Q: The target is a RidA family protein from Pseudomonadota: MAAGYGWPQSTAVRAGDYVFVSGVVAIDPGTGERVNGTVTSEAHRVFQNLKLVLESAGTSLERMVQVRAMIYDRIEYDALNRVYRQYVPNGPPARTVWSVQIIDAFKVQLDAIAVA

The starting binder is a nanobody: QVQLVESGGGLVQPGGSLRLSCVASGFTSLGPFFSETGWFRQAPGKEREGLSKIASFFIVTTSYSDSVKGRFTISRDNAKNTVYLQMNSLKPEDTAVYYCARRNLLVADRGPKIYWGQGTQVTVSS

Predicted complex (target, then binder):
Amino acid sequence: MAAGYGWPQSTAVRAGDYVFVSGVVAIDPGTGERVNGTVTSEAHRVFQNLKLVLESAGTSLERMVQVRAMIYDRIEYDALNRVYRQYVPNGPPARTVWSVQIIDAFKVQLDAIAVA
Amino acid sequence: QVQLVESGGGLVQPGGSLRLSCVASGFTSLGPFFSETGWFRQAPGKEREGLSKIASFFIVTTSYSDSVKGRFTISRDNAKNTVYLQMNSLKPEDTAVYYCARRNLLVADRGPKIYWGQGTQVTVSS
Repeated sequence: MAAGYGWPQSTAVRAGDYVFVSGVVAIDPGTGERVNGTVTSEAHRVFQNLKLVLESAGTSLERMVQVRAMIYDRIEYDALNRVYRQYVPNGPPARTVWSVQIIDAFKVQLDAIAVA
Repeated sequence: QVQLVESGGGLVQPGGSLRLSCVASGFTSLGPFFSETGWFRQAPGKEREGLSKIASFFIVTTSYSDSVKGRFTISRDNAKNTVYLQMNSLKPEDTAVYYCARRNLLVADRGPKIYWGQGTQVTVSS
């Protein structure tokens, strides 16, 4: 193993029975480019990206047990929920929603914990 | 089967430019969003030095060491699964073997696996 040089973060970590996913924003997974948009368009991309991360880690959106959702403005809470329900229709995870300024002017960011 | 291959090295005069390429093959179809790629160099008798890196799927960042900042630029072409290092204003002190490394950002129980290329020689000499 090379010496521990590198950025101090992982996209996801599997620890015991759980997978912990770092904050996901609206990036095009094929190109890596930022795709800033509306809360609606960003939320769709965020969930699609979260799905890809979870599946790559051997789990799924349906196995999430905790989500932290960040939106840039509380006025967008209903727009977030309209998209959220499409991706998490049954037995939704525990959830906290914050209104916060998100890096690089993104309007939506989610992180998650799922059962492995 | 997983490989990183550097190319673009060679002999150049002080003040010159070179562009290094790091082509990845044998990786799964995850593309760039689970990885970070860095450029390193090692001169004879010295420890391997990190120069620049580019990541990440969720918060895209680049960084540069002070020794190359302003002279070197990291970039990527995800369609070609290639990361580049544009090296301008080269100095004799830049003479070294240059390596790329790619770290998978998805961590399992034993931590991420780091993949290294074979290296490409850069010599800056009149």

How does it sit on the target?

A: It has no reliable placement, so its contacts cannot be assigned. All structures and outcomes here are computed predictions, untested by experiment. Residues are numbered sequentially along each chain, not by an antibody scheme.

Q: With that as the baseline, what does P112→L in the binder's CDR3 do?

A: P112 has no known partner. Predicted affinity falls with the swap, and the variant remains unplaced, leaving no contacts to explain why.

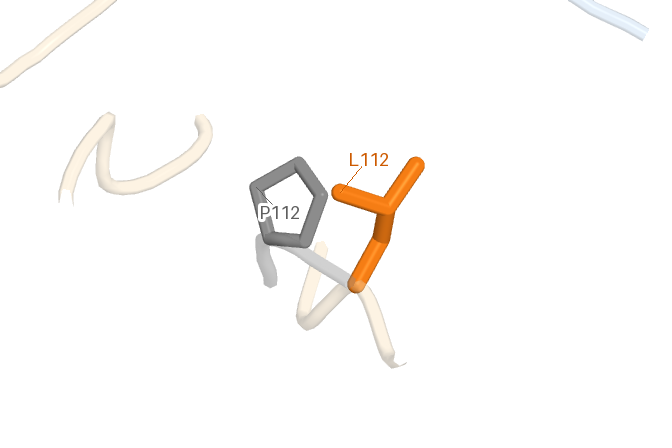
P112→L, with no target residue near enough to draw; close-ups show the old side chain gray, the new one orange and target residues blue. Dashes in these pictures mark polar contacts in a single prediction; the discussion ignores those that don't recur across predictions.

Q: What about F57→A in CDR2?

A: What the ring touches is unknown at this stage. Its removal is predicted to be tolerated, though the binder still finds no definite position. The baseline stays.

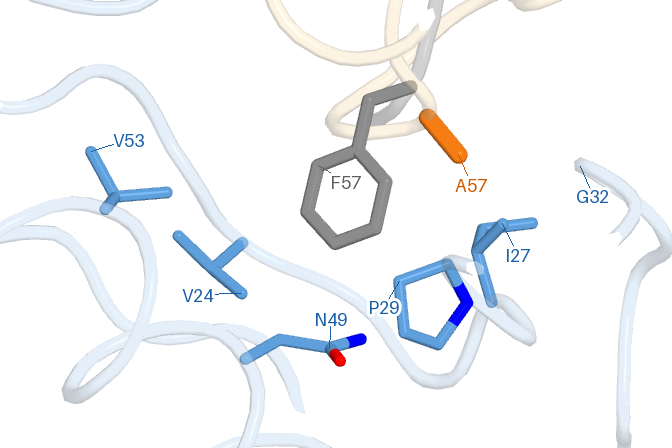
F57→A, with target residues including I27, P29, N49 and V53.

Q: And V60→E, in the same loop?

A: This puts a charge in place of a small hydrophobic residue with uncertain contacts. The modelled interaction gets weaker, with no dependable structure to suggest a cause.

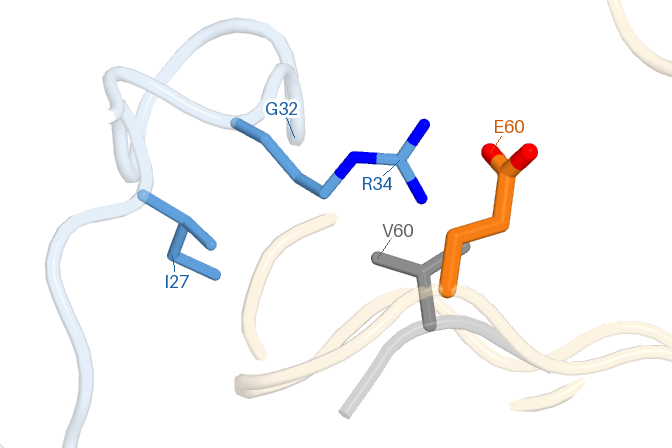
V60→E, with target I27, G32 and R34.

Q: How does V107→M in CDR3 fare?

A: The valine's partners are also undefined. With the longer, more flexible methionine, the variant is less likely to bind, by the model, and its placement stays unresolved.

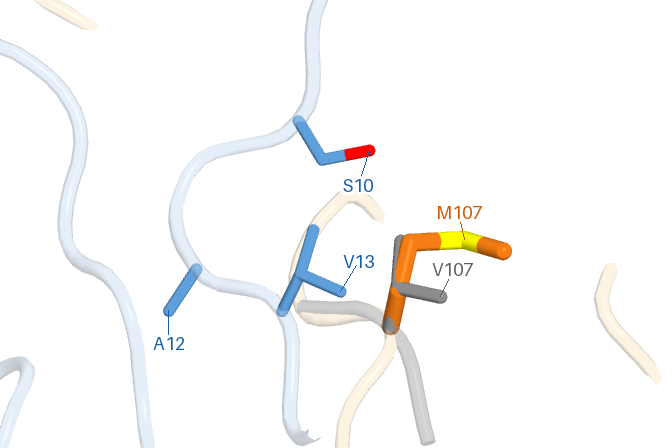
V107→M, with target S10, A12 and V13.

Q: What happens with F57→E?

A: The CDR2 ring, still without assigned partners, gives way to an acid. Predicted affinity falls, and no clear pose emerges. Since alanine is tolerated in this baseline, the charge may be the problem.

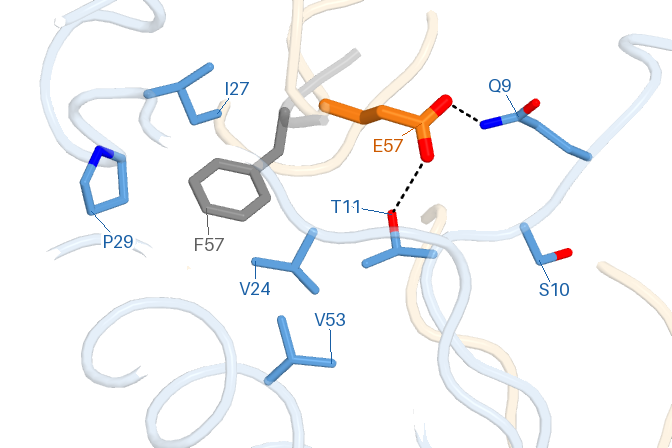
F57→E, with target residues including Q9, T11, I27 and P29.

Q: And E36→W in CDR1?

A: A glutamate with no established contacts becomes a bulky aromatic. The swap is predicted to be damaging, but the complex is too uncertain to say why.

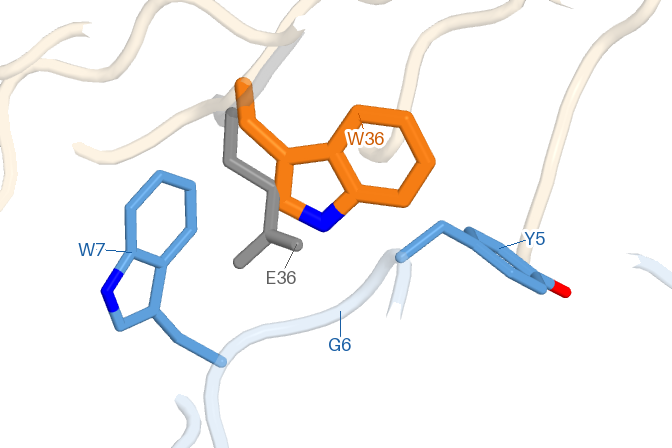
E36→W, with target Y5, G6 and W7.

Q: What does T61→V do in CDR2?

A: It replaces the hydroxyl of T61, whose partners are unknown, with a methyl. Predicted affinity is about level. V61 rests against target W7, but that brings no clear benefit, and the swap is not kept.

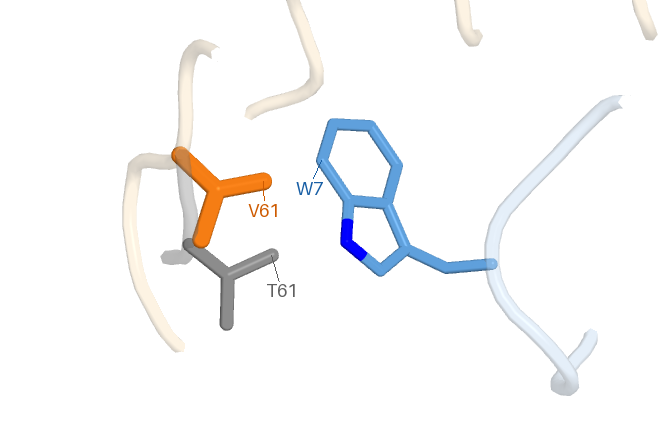
T61→V, with target W7.

Q: And next door, T62→I?

A: This CDR2 threonine likewise has no assignable contacts. The modelled interaction gets much stronger, and the variant becomes the baseline. The binder now has a defined pose, yet I62 only grazes target W7, too little to explain the gain. The larger hydrophobic side chain may help the loop settle.

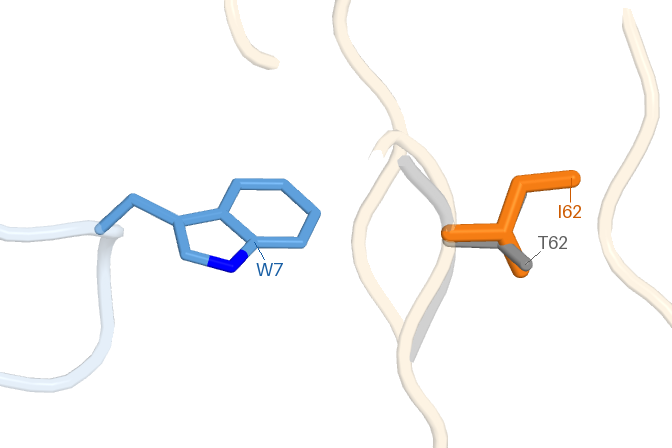
T62→I beside target W7, with the old binder laid onto the new pose.

Q: With I62 in place, what about I59→G?

A: I59, in CDR2, lies against target I103 and D104. Predicted affinity rises sharply, so G59 joins I62 in the baseline. The glycine only brushes target I27, G32, E33 and R34, but the interface shifts around it. Binder F33 leaves target G30, packs against I27 and N49, and gains a backbone hydrogen bond to T11. Binder S56 loses its bond to target P29, and binder F57 its contact with target T11. Glycine's small size or backbone freedom probably permits a better overall fit.

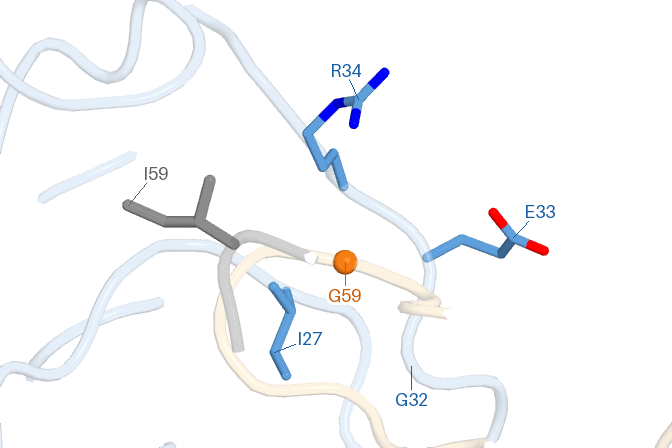
I59→G near target I27, G32, E33 and R34, with the old binder laid onto the new pose.

Q: What comes of R110→G in CDR3?

A: R110 makes no lasting contact with the target. The modelled interaction is essentially unchanged, and the baseline keeps arginine. Glycine finds no steady partner either, suggesting this position contributes little.

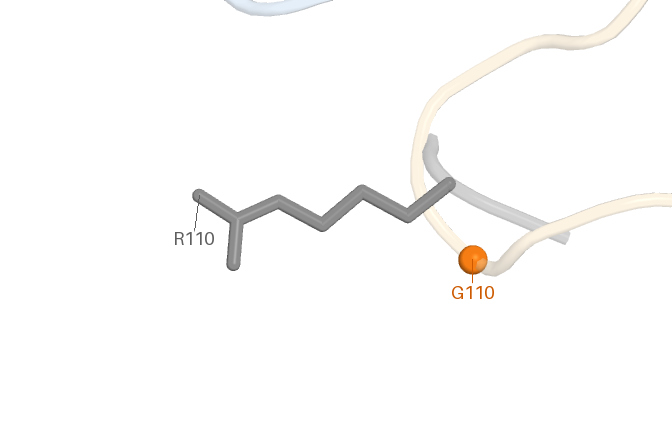
R110→G, with no target residue close enough to draw.

Q: And G59→S in CDR2?

A: G59 lightly touches target I27 and G32 through R34. With serine, the variant is far less likely to bind, by the model. S59 meets target R34 and hydrogen bonds to D104, but binder V60 loses its backbone bond with target G32 and its packing on E33. Even a small side chain seems to disturb the neighbouring contacts.

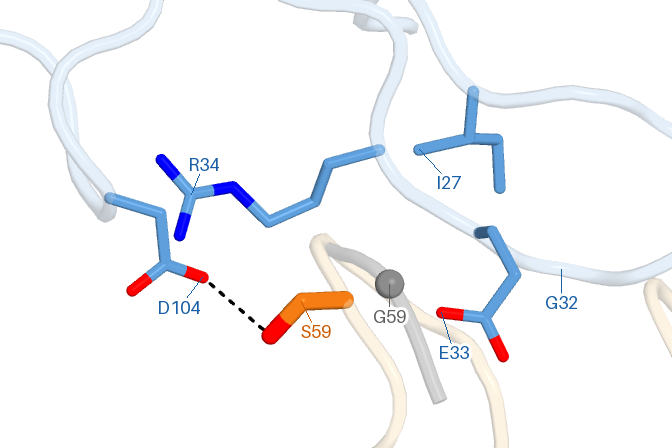
G59→S, with target I27, G32, E33, R34 and D104.

Q: How about E36→S in CDR1?

A: In this baseline, E36 lies along target G6 and W7 and hydrogen bonds to the W7 backbone. Predicted affinity falls steeply, and the binder loses its defined placement. Serine is probably too short to supply those contacts.

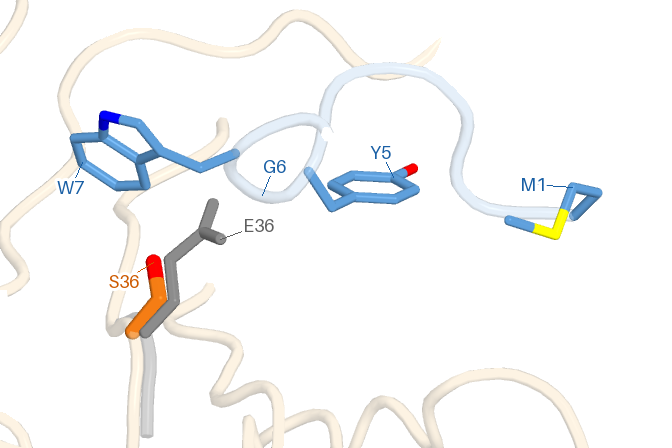
E36→S, with target M1, Y5, G6 and W7.

Q: What does F57→A do on the current baseline?

A: The CDR2 ring now sits against target W7 and Q9. Removing it is predicted to be severely damaging, and no reliable pose remains. The same swap is neutral in the starting design, presumably because there is no settled interface there to lose.

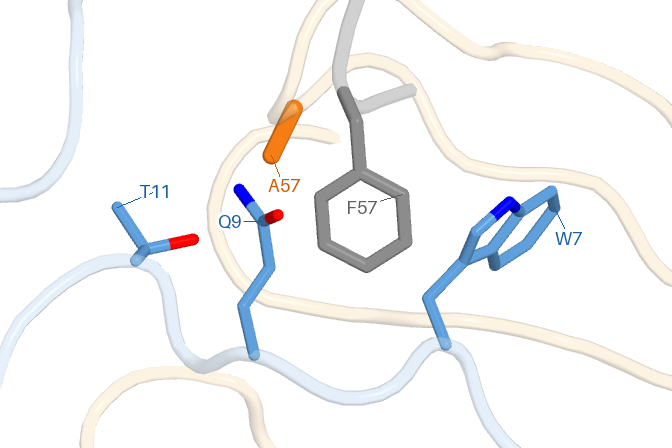
F57→A, with target W7, Q9 and T11.

Q: And F33→G in CDR1?

A: F33 nestles among target I27, P29, N49, L52 and V53, while its backbone bonds to T11. The modelled interaction gets much weaker. G33 forms a backbone bond with target P29, and binder F34 moves from target S56 to I27 and P29. Binder L30 picks up target S56, while binder V60 loses target E33. This rearrangement apparently cannot replace the ring in a largely hydrophobic patch.

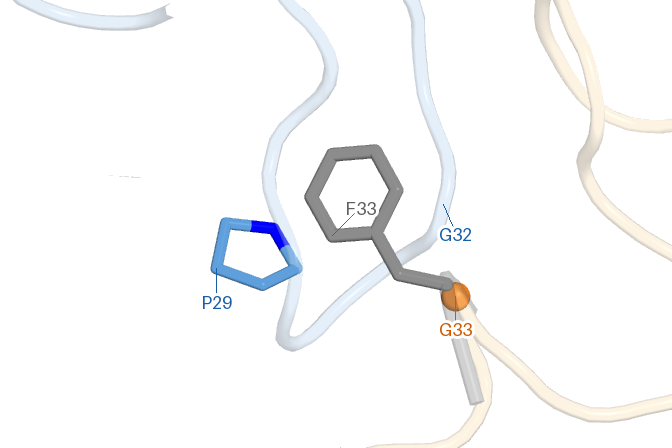
F33→G near target P29 and G32, with the old binder laid onto the new pose.

Q: What about G59→H?

A: Histidine goes where the CDR2 glycine skims target I27 and G32 through R34. Predicted affinity falls a long way. Like serine, H59 contacts target R34 and bonds to D104. This time binder S56 comes off target G32, and binder R76 loses its bond to the target T31 backbone. Again, new local contacts seem to cost more useful ones elsewhere.

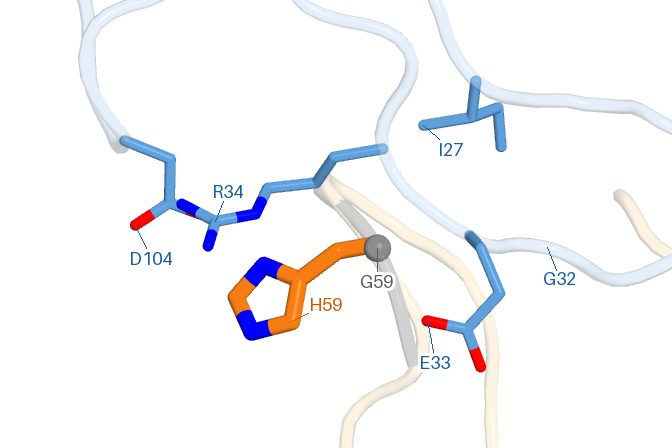
G59→H, with target I27, G32, E33, R34 and D104.

Q: How does A108→E in CDR3 turn out?

A: A108 only just reaches target R14. The swap is predicted to be tolerated, without a gain, and is not carried forward. E108 touches R14 just as lightly, so the opposite charges do not appear to form a useful salt bridge.

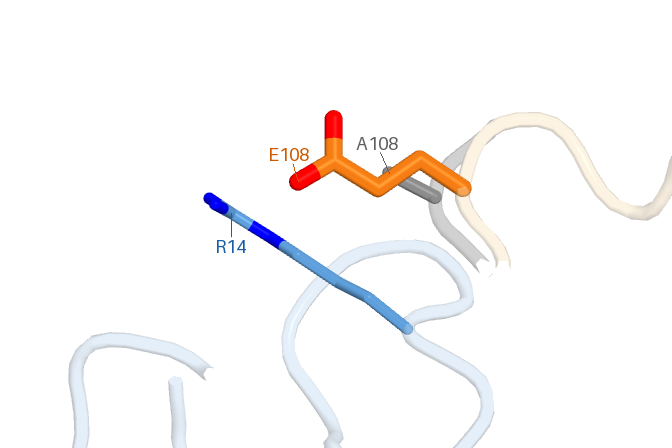
A108→E, with target R14.

Q: And L105→P, also in CDR3?

A: L105 makes backbone hydrogen bonds with the backbone of target T11 and A12. By the model, the variant is much less likely to bind. P105 keeps bonds to both, but CDR1 shifts. Binder F33 loses target T11 and N49, and binder F34 trades target S56 for a bond to T11. Binder L30 gains target S56, and binder E36 bonds to target G6. Proline's rigid ring may change how the loops fit together.

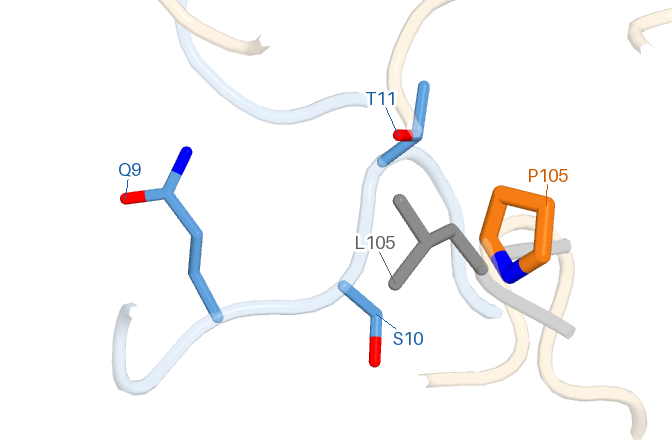
L105→P, with target Q9, S10 and T11.

Q: What happens with E36→Y?

A: The CDR1 glutamate contacts target G6 and W7, bonding to the latter's backbone. Tyrosine is predicted to be strongly damaging. It keeps both W7 interactions but no longer packs against G6. Binder R103 also loses its bond to the target Q9 backbone, and binder V60 its contact with target E33. The ring may be too bulky, which would fit the tryptophan result too.

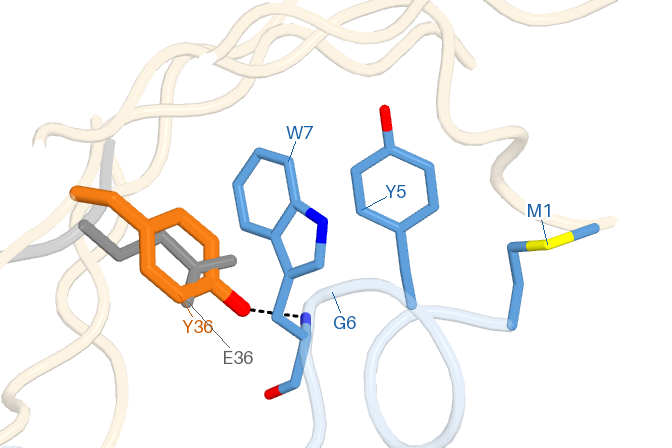
E36→Y, with target M1, Y5, G6 and W7.

Q: Which variant is best overall?

A: The one carrying T62→I and I59→G: QVQLVESGGGLVQPGGSLRLSCVASGFTSLGPFFSETGWFRQAPGKEREGLSKIASFFGVTISYSDSVKGRFTISRDNAKNTVYLQMNSLKPEDTAVYYCARRNLLVADRGPKIYWGQGTQVTVSS

Its predicted affinity is far above that of the start, although the modelled interface is only moderately certain.

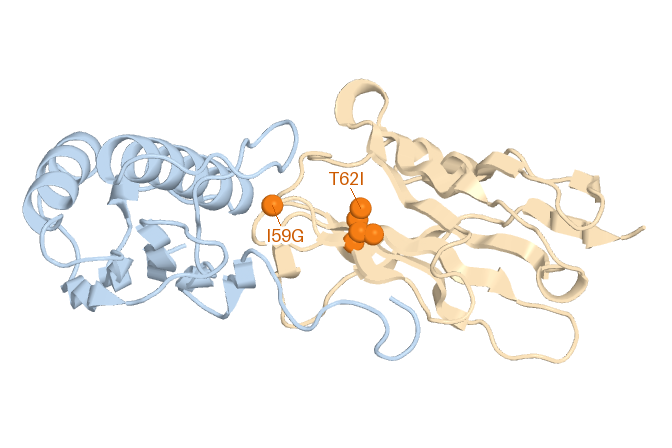
The whole final complex, with the target pale blue, the binder pale orange and the swaps I59→G and T62→I as orange spheres.

Q: So what does this target want from a binder?

A: The predictions favor aromatic packing combined with close backbone pairing. Binder F33 supplies a ring for the patch around target I27, P29, L52 and V53, and binder F57 supplies another against target W7 and Q9. Target W7 is a hub, also met by binder E36, K53, A55, T61 and S63. At binder position 36, glutamate does better than short serine or a large aromatic.

Binder L105 and V107 pair backbones with target T11, A12 and R14, while binder V60 pairs with target G32. The predictions favor keeping these three aliphatic residues, though the evidence for V60 and V107 comes from the unplaced starting design. They also favor glycine at binder position 59 and isoleucine over threonine at 62, probably for loop shape. Positions 108 and 110 seem permissive.

The swaps to avoid, by the model, are those that strip the ring from 33 or 57, add a side chain at 59, change the size of 36 markedly, or put proline at 105. An added hydrogen bond is a poor trade when it displaces the contacts around it.